Researcher: The target is large ribosomal subunit protein uL13, from Archaea: MTVIDGTDLVLGRMSSHIAKRLLNGEKIDLVNAERVVIIGREESATQKFRKRIELAQKGNPEKGPKYPRMPDKIVKLSIRGMLPFKKSRGRKAFENLKTHIGVPKELEKENMETVEEAKKDLERQYIRMAKLSRQLGARWH

The starting nanobody, numbered sequentially, is: DVQLQESGGGLVQAGGSLRLSCAASGSIDRFNIIGWWRQAPGKEREFVARIDYTDKINLADSVKGRFTISIDSAENTLALQMNRLKPEDTAVYYCFAINIDVYWGQGTQVTVSS

A model of the two together, with the target as the first chain:
């Protein structure tokens, strides 16, 4: 089992890295999903996500899957999008992933990895998943 | 980056059939939702059909019973079978896919003549 700290990791780069390790059979817990970042202006990112939610809701029956607004679920969807989920290999890889808001008590004492190649550029604008999620109307603690 | 490319559009008489296809540059099995929208001249883009990652299918009321949507994972394609076409089905048909991002194809013209 591997614990990865999502703090300051760029969503897309982090997701690609994690998906590769899952396909190699690793079990991964991603912690601090709310501290994952999206590069770009805050207003632009929020507007893009609102449009994506609108498009995903059209034709969606009451019981069908919803586009996520929670930080851990958004991160999980991003990683799932890097896996051939409907195939056995991708489905098994996805089952080895857990994502978390904050750090669960049972993981507090574990060594946490980072993903250096996914760290945000110090000079670029960004929005944290926590703020984006709240701007989309999600409530979580 | 994912690219979606539609094919199969064309001119058909009312009552006829067409089959649209959408090829994806990446694995089609990775999308939360994949489907079709259409846009008639002077109108807003409207939903036609979708398949979600649990394989649940939804169709717009205007096409139920006439259109069928399917995925061929082995060929990595999405299809829309359109039967009993009507002039009001005339539109540019767009393939779309959603995971964390939204992807659109360039569209294929379907024209249904009287």
């Amino acid at each position: 089992m591997t614990v990865i700290d999502g703090t300051d990791l760029v969503l897309g780069r982090m997701s690609s890295h994690i998906a590769k390790r899952l396909l190699n059979g690793e079990k991964i817990d991603l912690v601090n999903a709310e501290r994952v970042v999206i590069i770009g202006r805050e207003e632009s990112a929020t507007q893009k996500f609102r449009k994506r939610i609108e498009l995903a809701q059209k034709g969606n029956p009451e019981k069908g899957p919803k586009y996520p607004r929670m930080p851990d679920k958004i991160v999980k969807l991003s990683i799932r999008g890097m896996l051939p989920f409907k195939k056995s290999r991708g489905r098994k890889a996805f089952e080895n992933l857990k994502t978390h808001i904050g750090v669960p008590k049972e993981l507090e004492k574990e060594n946490m990895e980072t993903v250096e190649e996914a760290k945000k550029d110090l000079e670029r604008q960004y929005i944290r998943m926590a703020k984006l999620s709240r701007q989309l109307g999600a409530r979580w603690h | 980056d994912v690219q979606l490319q539609e094919s199969g559009g064309g001119l058909v008489q009312a009552g006829g059939s067409l089959r649209l296809s959408c090829a994806a540059s990446g694995s089609i099995d990775r999308f939360n939702i994949i489907g079709w929208w259409r846009q008639a001249p002077g109108k807003e883009r409207e939903f036609v059909a979708r398949i979600d990652y649990t394989d649940k299918i939804n169709l717009a009321d205007s096409v139920k019973g006439r259109f069928t949507i399917s995925i061929d994972s082995a060929e990595n394609t999405l299809a829309l079978q359109m039967n009993r076409l009507k002039p009001e089905d005339t539109a540019v048909y767009y393939c779309f896919a959603i995971n964390i991002d939204v992807y659109w194809g360039q569209g294929t013209q379907v024209t249904v003549s009287s």

All structures and binding effects here are model predictions, and experiments might show something different.

What does N58→T + I100→L do to the binder?

Modeller: Binder N58, in CDR2, rests on target G59 and P61. In CDR3, I100 sits against target L11, F49 and S78, with backbone hydrogen bonds to R52 and Y67. Predicted binding is much weaker. The mutant has no reliable placement on the target, and neither change can be blamed individually.

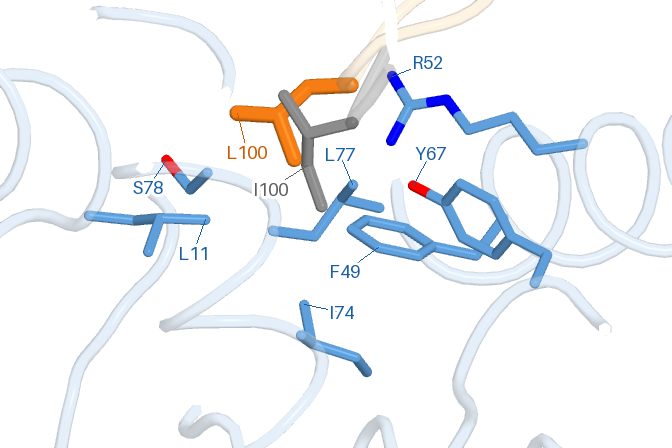
Binder I100→L is shown near target L11, F49 and S78, with the old side chain gray, the new one orange and target residues blue. The close-ups each come from a single predicted structure, whose polar contacts are dashed; the discussion ignores those that don't recur across predictions.

Researcher: Back on the starting design, what about Y53→Q + I100→L?

Modeller: Besides changing I100, this replaces a CDR2 tyrosine that lies against target P65, R80 and F85. The mutant is predicted to bind worse. Its position is uncertain; losing the aromatic ring may matter, but the pair doesn't isolate that.

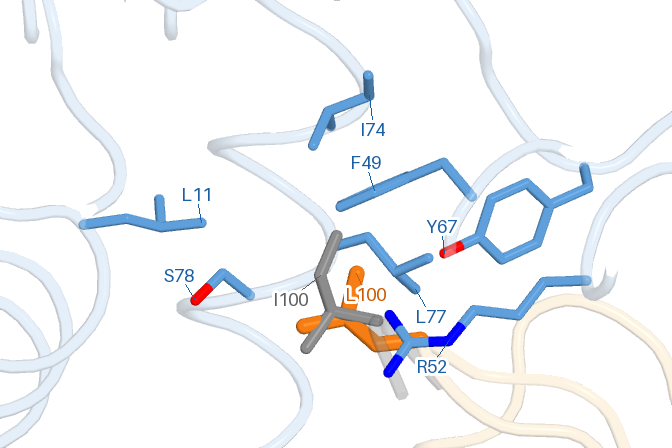
Binder I100→L appears among target L11, F49, R52 and Y67.

Researcher: And D29→K + D52→E?

Modeller: Binder D29, in CDR1, touches target P84, K86 and K87, while D52, in CDR2, touches P65. The predicted loss is large. No dependable complex emerges, though placing a positive charge beside the target's lysines could cause repulsion.

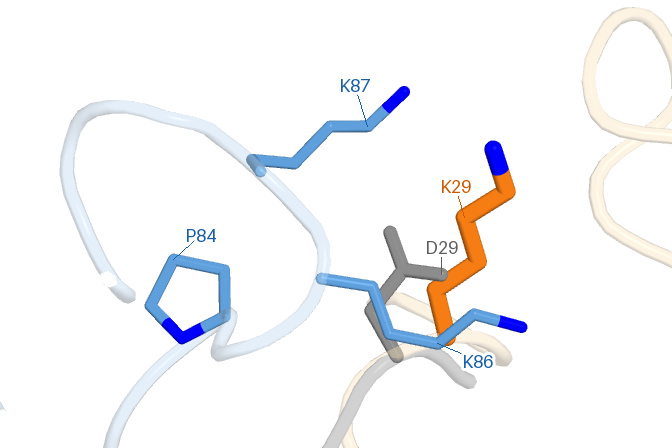
Binder D29→K is overlaid on the earlier design's pose, beside target P84, K86 and K87.

Researcher: How does D52→R fare alone?

Modeller: It replaces the aspartate next to target P65, and predicted binding is far weaker. There are no trustworthy new contacts to inspect. Arginine's length or its reversed charge may be hard to accommodate here.

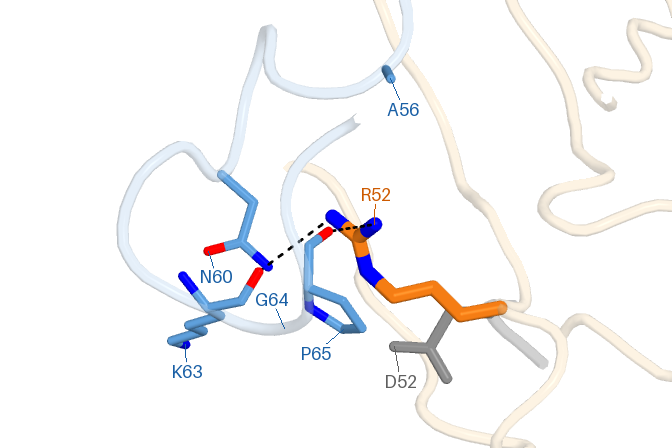
Binder D52→R is drawn with target N60, K63, G64 and P65.

Researcher: What happens with D29→K + I98→V?

Modeller: Binder D29 faces the target lysines, and I98, in CDR3, contacts target L55, A56 and Y67. This mutant is predicted to bind much worse, so the starting design remains the running best. Its placement is unresolved. Charge repulsion is again plausible, and the shorter valine may also give up hydrophobic contact.

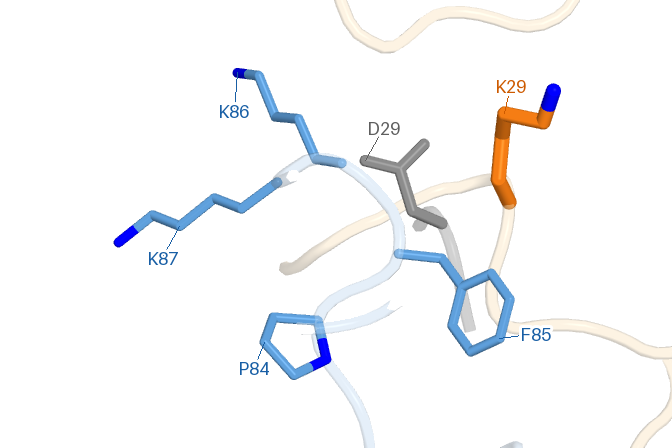
Binder D29→K is shown with target P84, F85, K86 and K87.

Researcher: What about N32→F + K56→V?

Modeller: Binder N32, in CDR1, touches target L77, and K56, in CDR2, touches P61. Predicted binding is much stronger, and both changes enter the running best.

F32 keeps L77 and spreads across target P65, K66, Y67 and P68, while V56 meets K63 and G64. Binder T54 gains target P65, N99 takes over from I100 in hydrogen bonding to Y67, and R50 loses G59 and N60. The ring probably covers surface that asparagine leaves exposed, and removing a lysine may suit this lysine-rich target loop. Their contributions can't be separated.

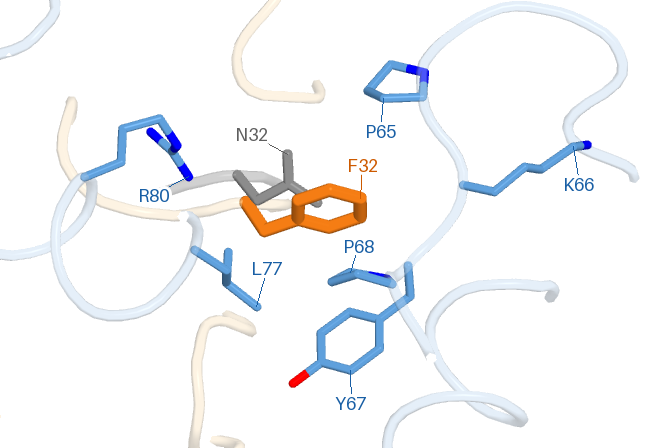
Binder N32→F is shown against target P65, K66, Y67, P68 and L77.

Researcher: From there, what does F32→L + R50→M do?

Modeller: Binder F32 covers that patch, and R50, in CDR2, touches target P61 and hydrogen bonds to the backbone of A56. The result is a large predicted loss. L32 retains P65, Y67 and L77 but drops K66 and P68, and M50 only touches G59. Reduced coverage and the missing hydrogen bond could both contribute.

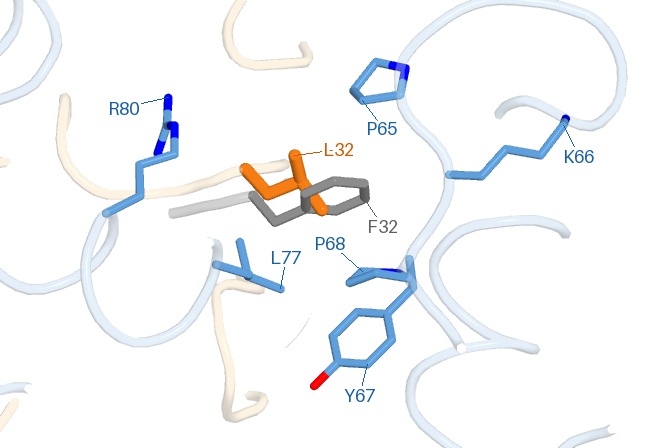
Binder F32→L appears beside target P65, K66, Y67, P68 and L77.

Researcher: And I100→Y + V102→Y, both in CDR3?

Modeller: In the running best, I100 contacts target L11, L77 and S78, with a backbone hydrogen bond to R52, and V102 rests on R52 and L55. Predicted binding is about the same, so neither change is kept.

Y100 trades L77 for F49 and hydrogen bonds to R52 and, through its backbone, Y67. Y102 adds target K51. However, binder T54 and V56 lose their contacts with the target loop, so gains and losses may cancel.

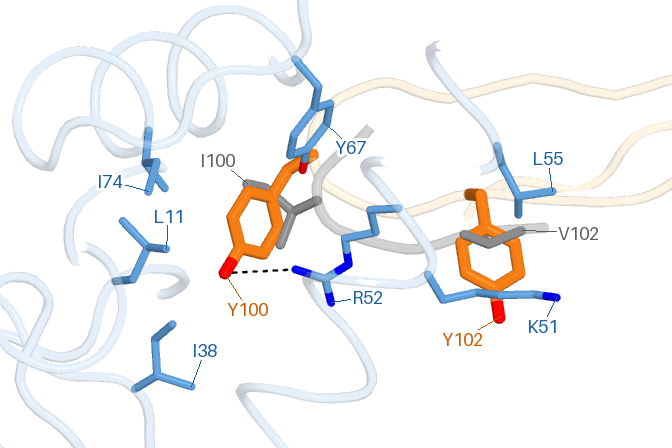
Binder I100→Y + V102→Y is drawn with target L11, K51, R52, L55 and Y67.

Researcher: How about N58→K + I100→F?

Modeller: Binder N58 now touches just target P61, and I100 sits by L11, L77 and S78. The mutant is predicted to bind worse. K58 keeps P61, and F100 reaches F49 and I74 while leaving L77. Binder T54 and V56 again lose their loop contacts. A bulky ring may shift the binder, or the added positive charge may be unwelcome.

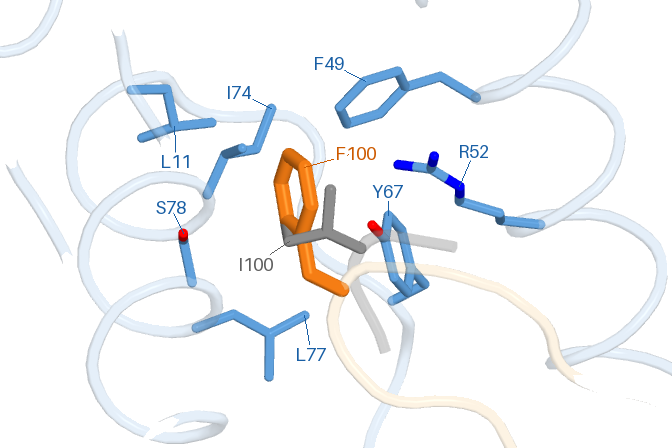
Binder I100→F is shown among target L11, F49, I74 and S78.

Researcher: What comes of Y53→T + D55→T?

Modeller: In CDR2, Y53 lies against target P65, R80 and F85, and D55 forms a salt bridge with target K86. Predicted binding is weaker. T53 only grazes R80, and T55 makes no lasting contact. Threonine likely replaces neither the ring's surface nor the acid's charge, despite a new hydrogen bond from binder R50 to target N60.

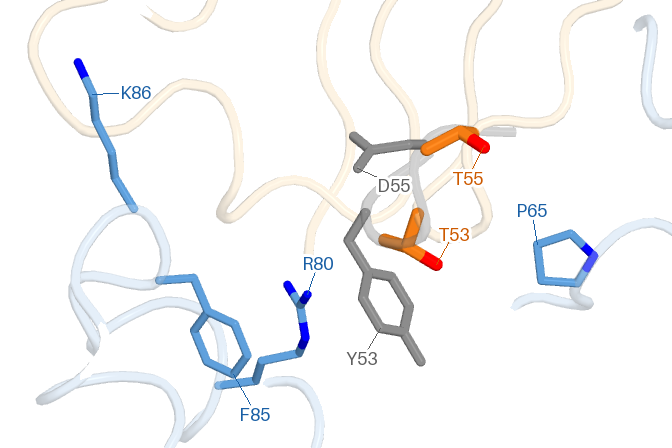
Binder Y53→T + D55→T appears with target P65, R80, F85 and K86.

Researcher: And F31→L by itself?

Modeller: Binder F31, in CDR1, just brushes target R80. The change brings a predicted loss. L31 makes a backbone hydrogen bond to R80, but binder I100 loses target L77 and S78. The local contacts don't explain the result; perhaps the phenylalanine supports the shape of the binder's loops.

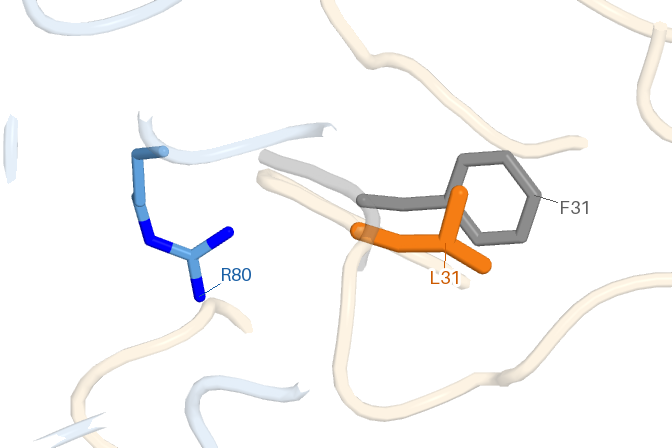
Binder F31→L is drawn next to target R80.

Researcher: What about R30→N + F31→Q?

Modeller: Binder R30 touches target G81, and F31 lies at the fringe near R80. This pair is predicted to bind far worse, leaving N32→F + K56→V as the running best. No convincing bound arrangement appears. A polar residue at 31 might unsettle CDR1, though losing the arginine could matter too.

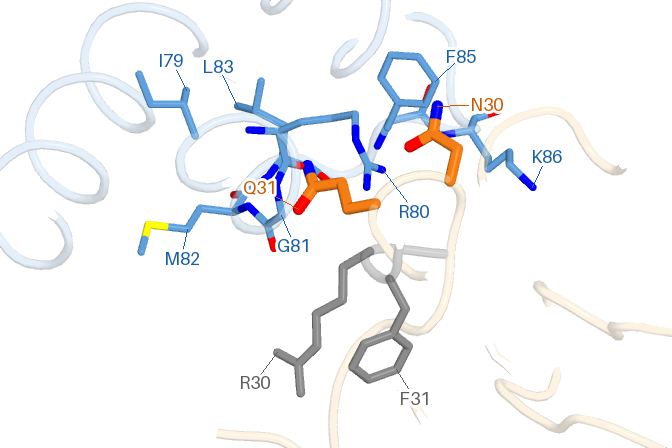
Binder R30→N + F31→Q is overlaid on the earlier design's pose, near target R80, G81, M82 and L83.

Researcher: What does I100→L do alone on the running best?

Modeller: The isoleucine contacts target L11, L77 and S78, and its backbone bonds to R52. Predicted binding is stronger, and the change is carried forward. Leucine has the same partners, so the contacts don't explain the gain; its different branching may simply fit better. The earlier losing mutants containing it had both a second change and a different background.

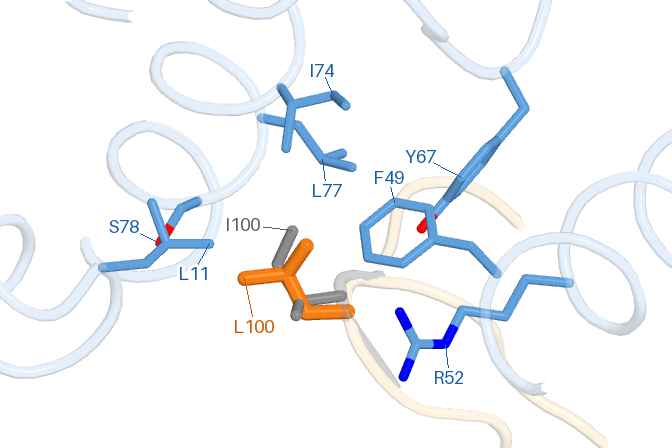
Binder I100→L is shown with target L11, R52, L77 and S78.

Researcher: How does I98→L + V102→E compare?

Modeller: Binder I98 touches target L55, A56 and Y67, and V102 touches R52 and L55. There is a predicted gain, so both join the running best.

L98 exchanges L55 for R52, while E102 keeps L55 and forms a salt bridge with target K51. Elsewhere, binder F96 gains target L55 as W104 loses it. An acid plausibly suits this positively charged helix, but the repacking around L98 could contribute as well.

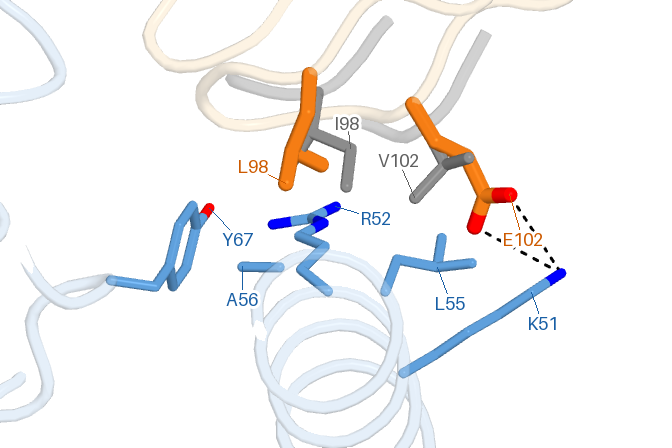
Binder I98→L + V102→E appears beside target K51, R52, L55, A56 and Y67.

Researcher: And D29→H?

Modeller: Binder D29 now rests against target K86. With histidine, predicted binding is much weaker, and the change is dropped. H29 keeps K86 and adds F85 and a backbone hydrogen bond to R80, but binder Y53 loses F85 and R30 loses L83. Histidine may crowd Y53, and, like lysine earlier, it removes a negative charge from beside K86.

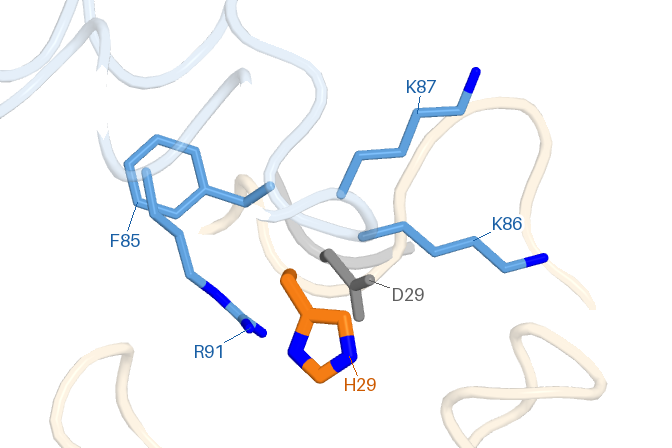
Binder D29→H is drawn with target F85, K86, K87 and R91.

Researcher: Which design is best overall?

Modeller: The one carrying N32→F + K56→V + I98→L + I100→L + V102→E, which is predicted to bind far better than the start: DVQLQESGGGLVQAGGSLRLSCAASGSIDRFFIIGWWRQAPGKEREFVARIDYTDVINLADSVKGRFTISIDSAENTLALQMNRLKPEDTAVYYCFALNLDEYWGQGTQVTVSS

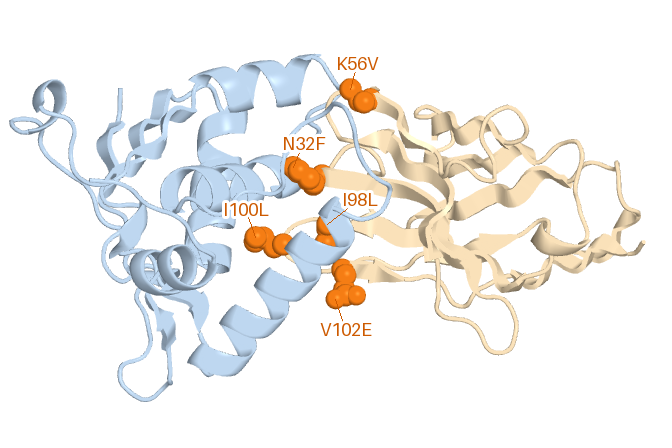
The whole final complex shows the target in pale blue and the binder in pale orange, with side chains that differ from the start as orange spheres.

Researcher: What does this target want from a binder?

Modeller: The predictions favor hydrophobic coverage bordered by acids. On the binder, that means an aromatic F32 over target P65, Y67 and L77, Y53 against R80 and F85, and leucine at 100 beside L11, F49 and S78. V56 and L98 belong to the favored combination, though neither is tested alone.

Binder D29 and D55 face target K86, while D101 and E102 pair with target R52 and K51. The predictions also favor keeping the binder's F31, its small D52, and R50 with its hydrogen bonds to the target backbone.

They argue against lysine or histidine at 29, arginine at 52, and threonines at 53 and 55 together. Aromatic rings at 100 bring no predicted gain in the pairs tried, despite their extra contacts.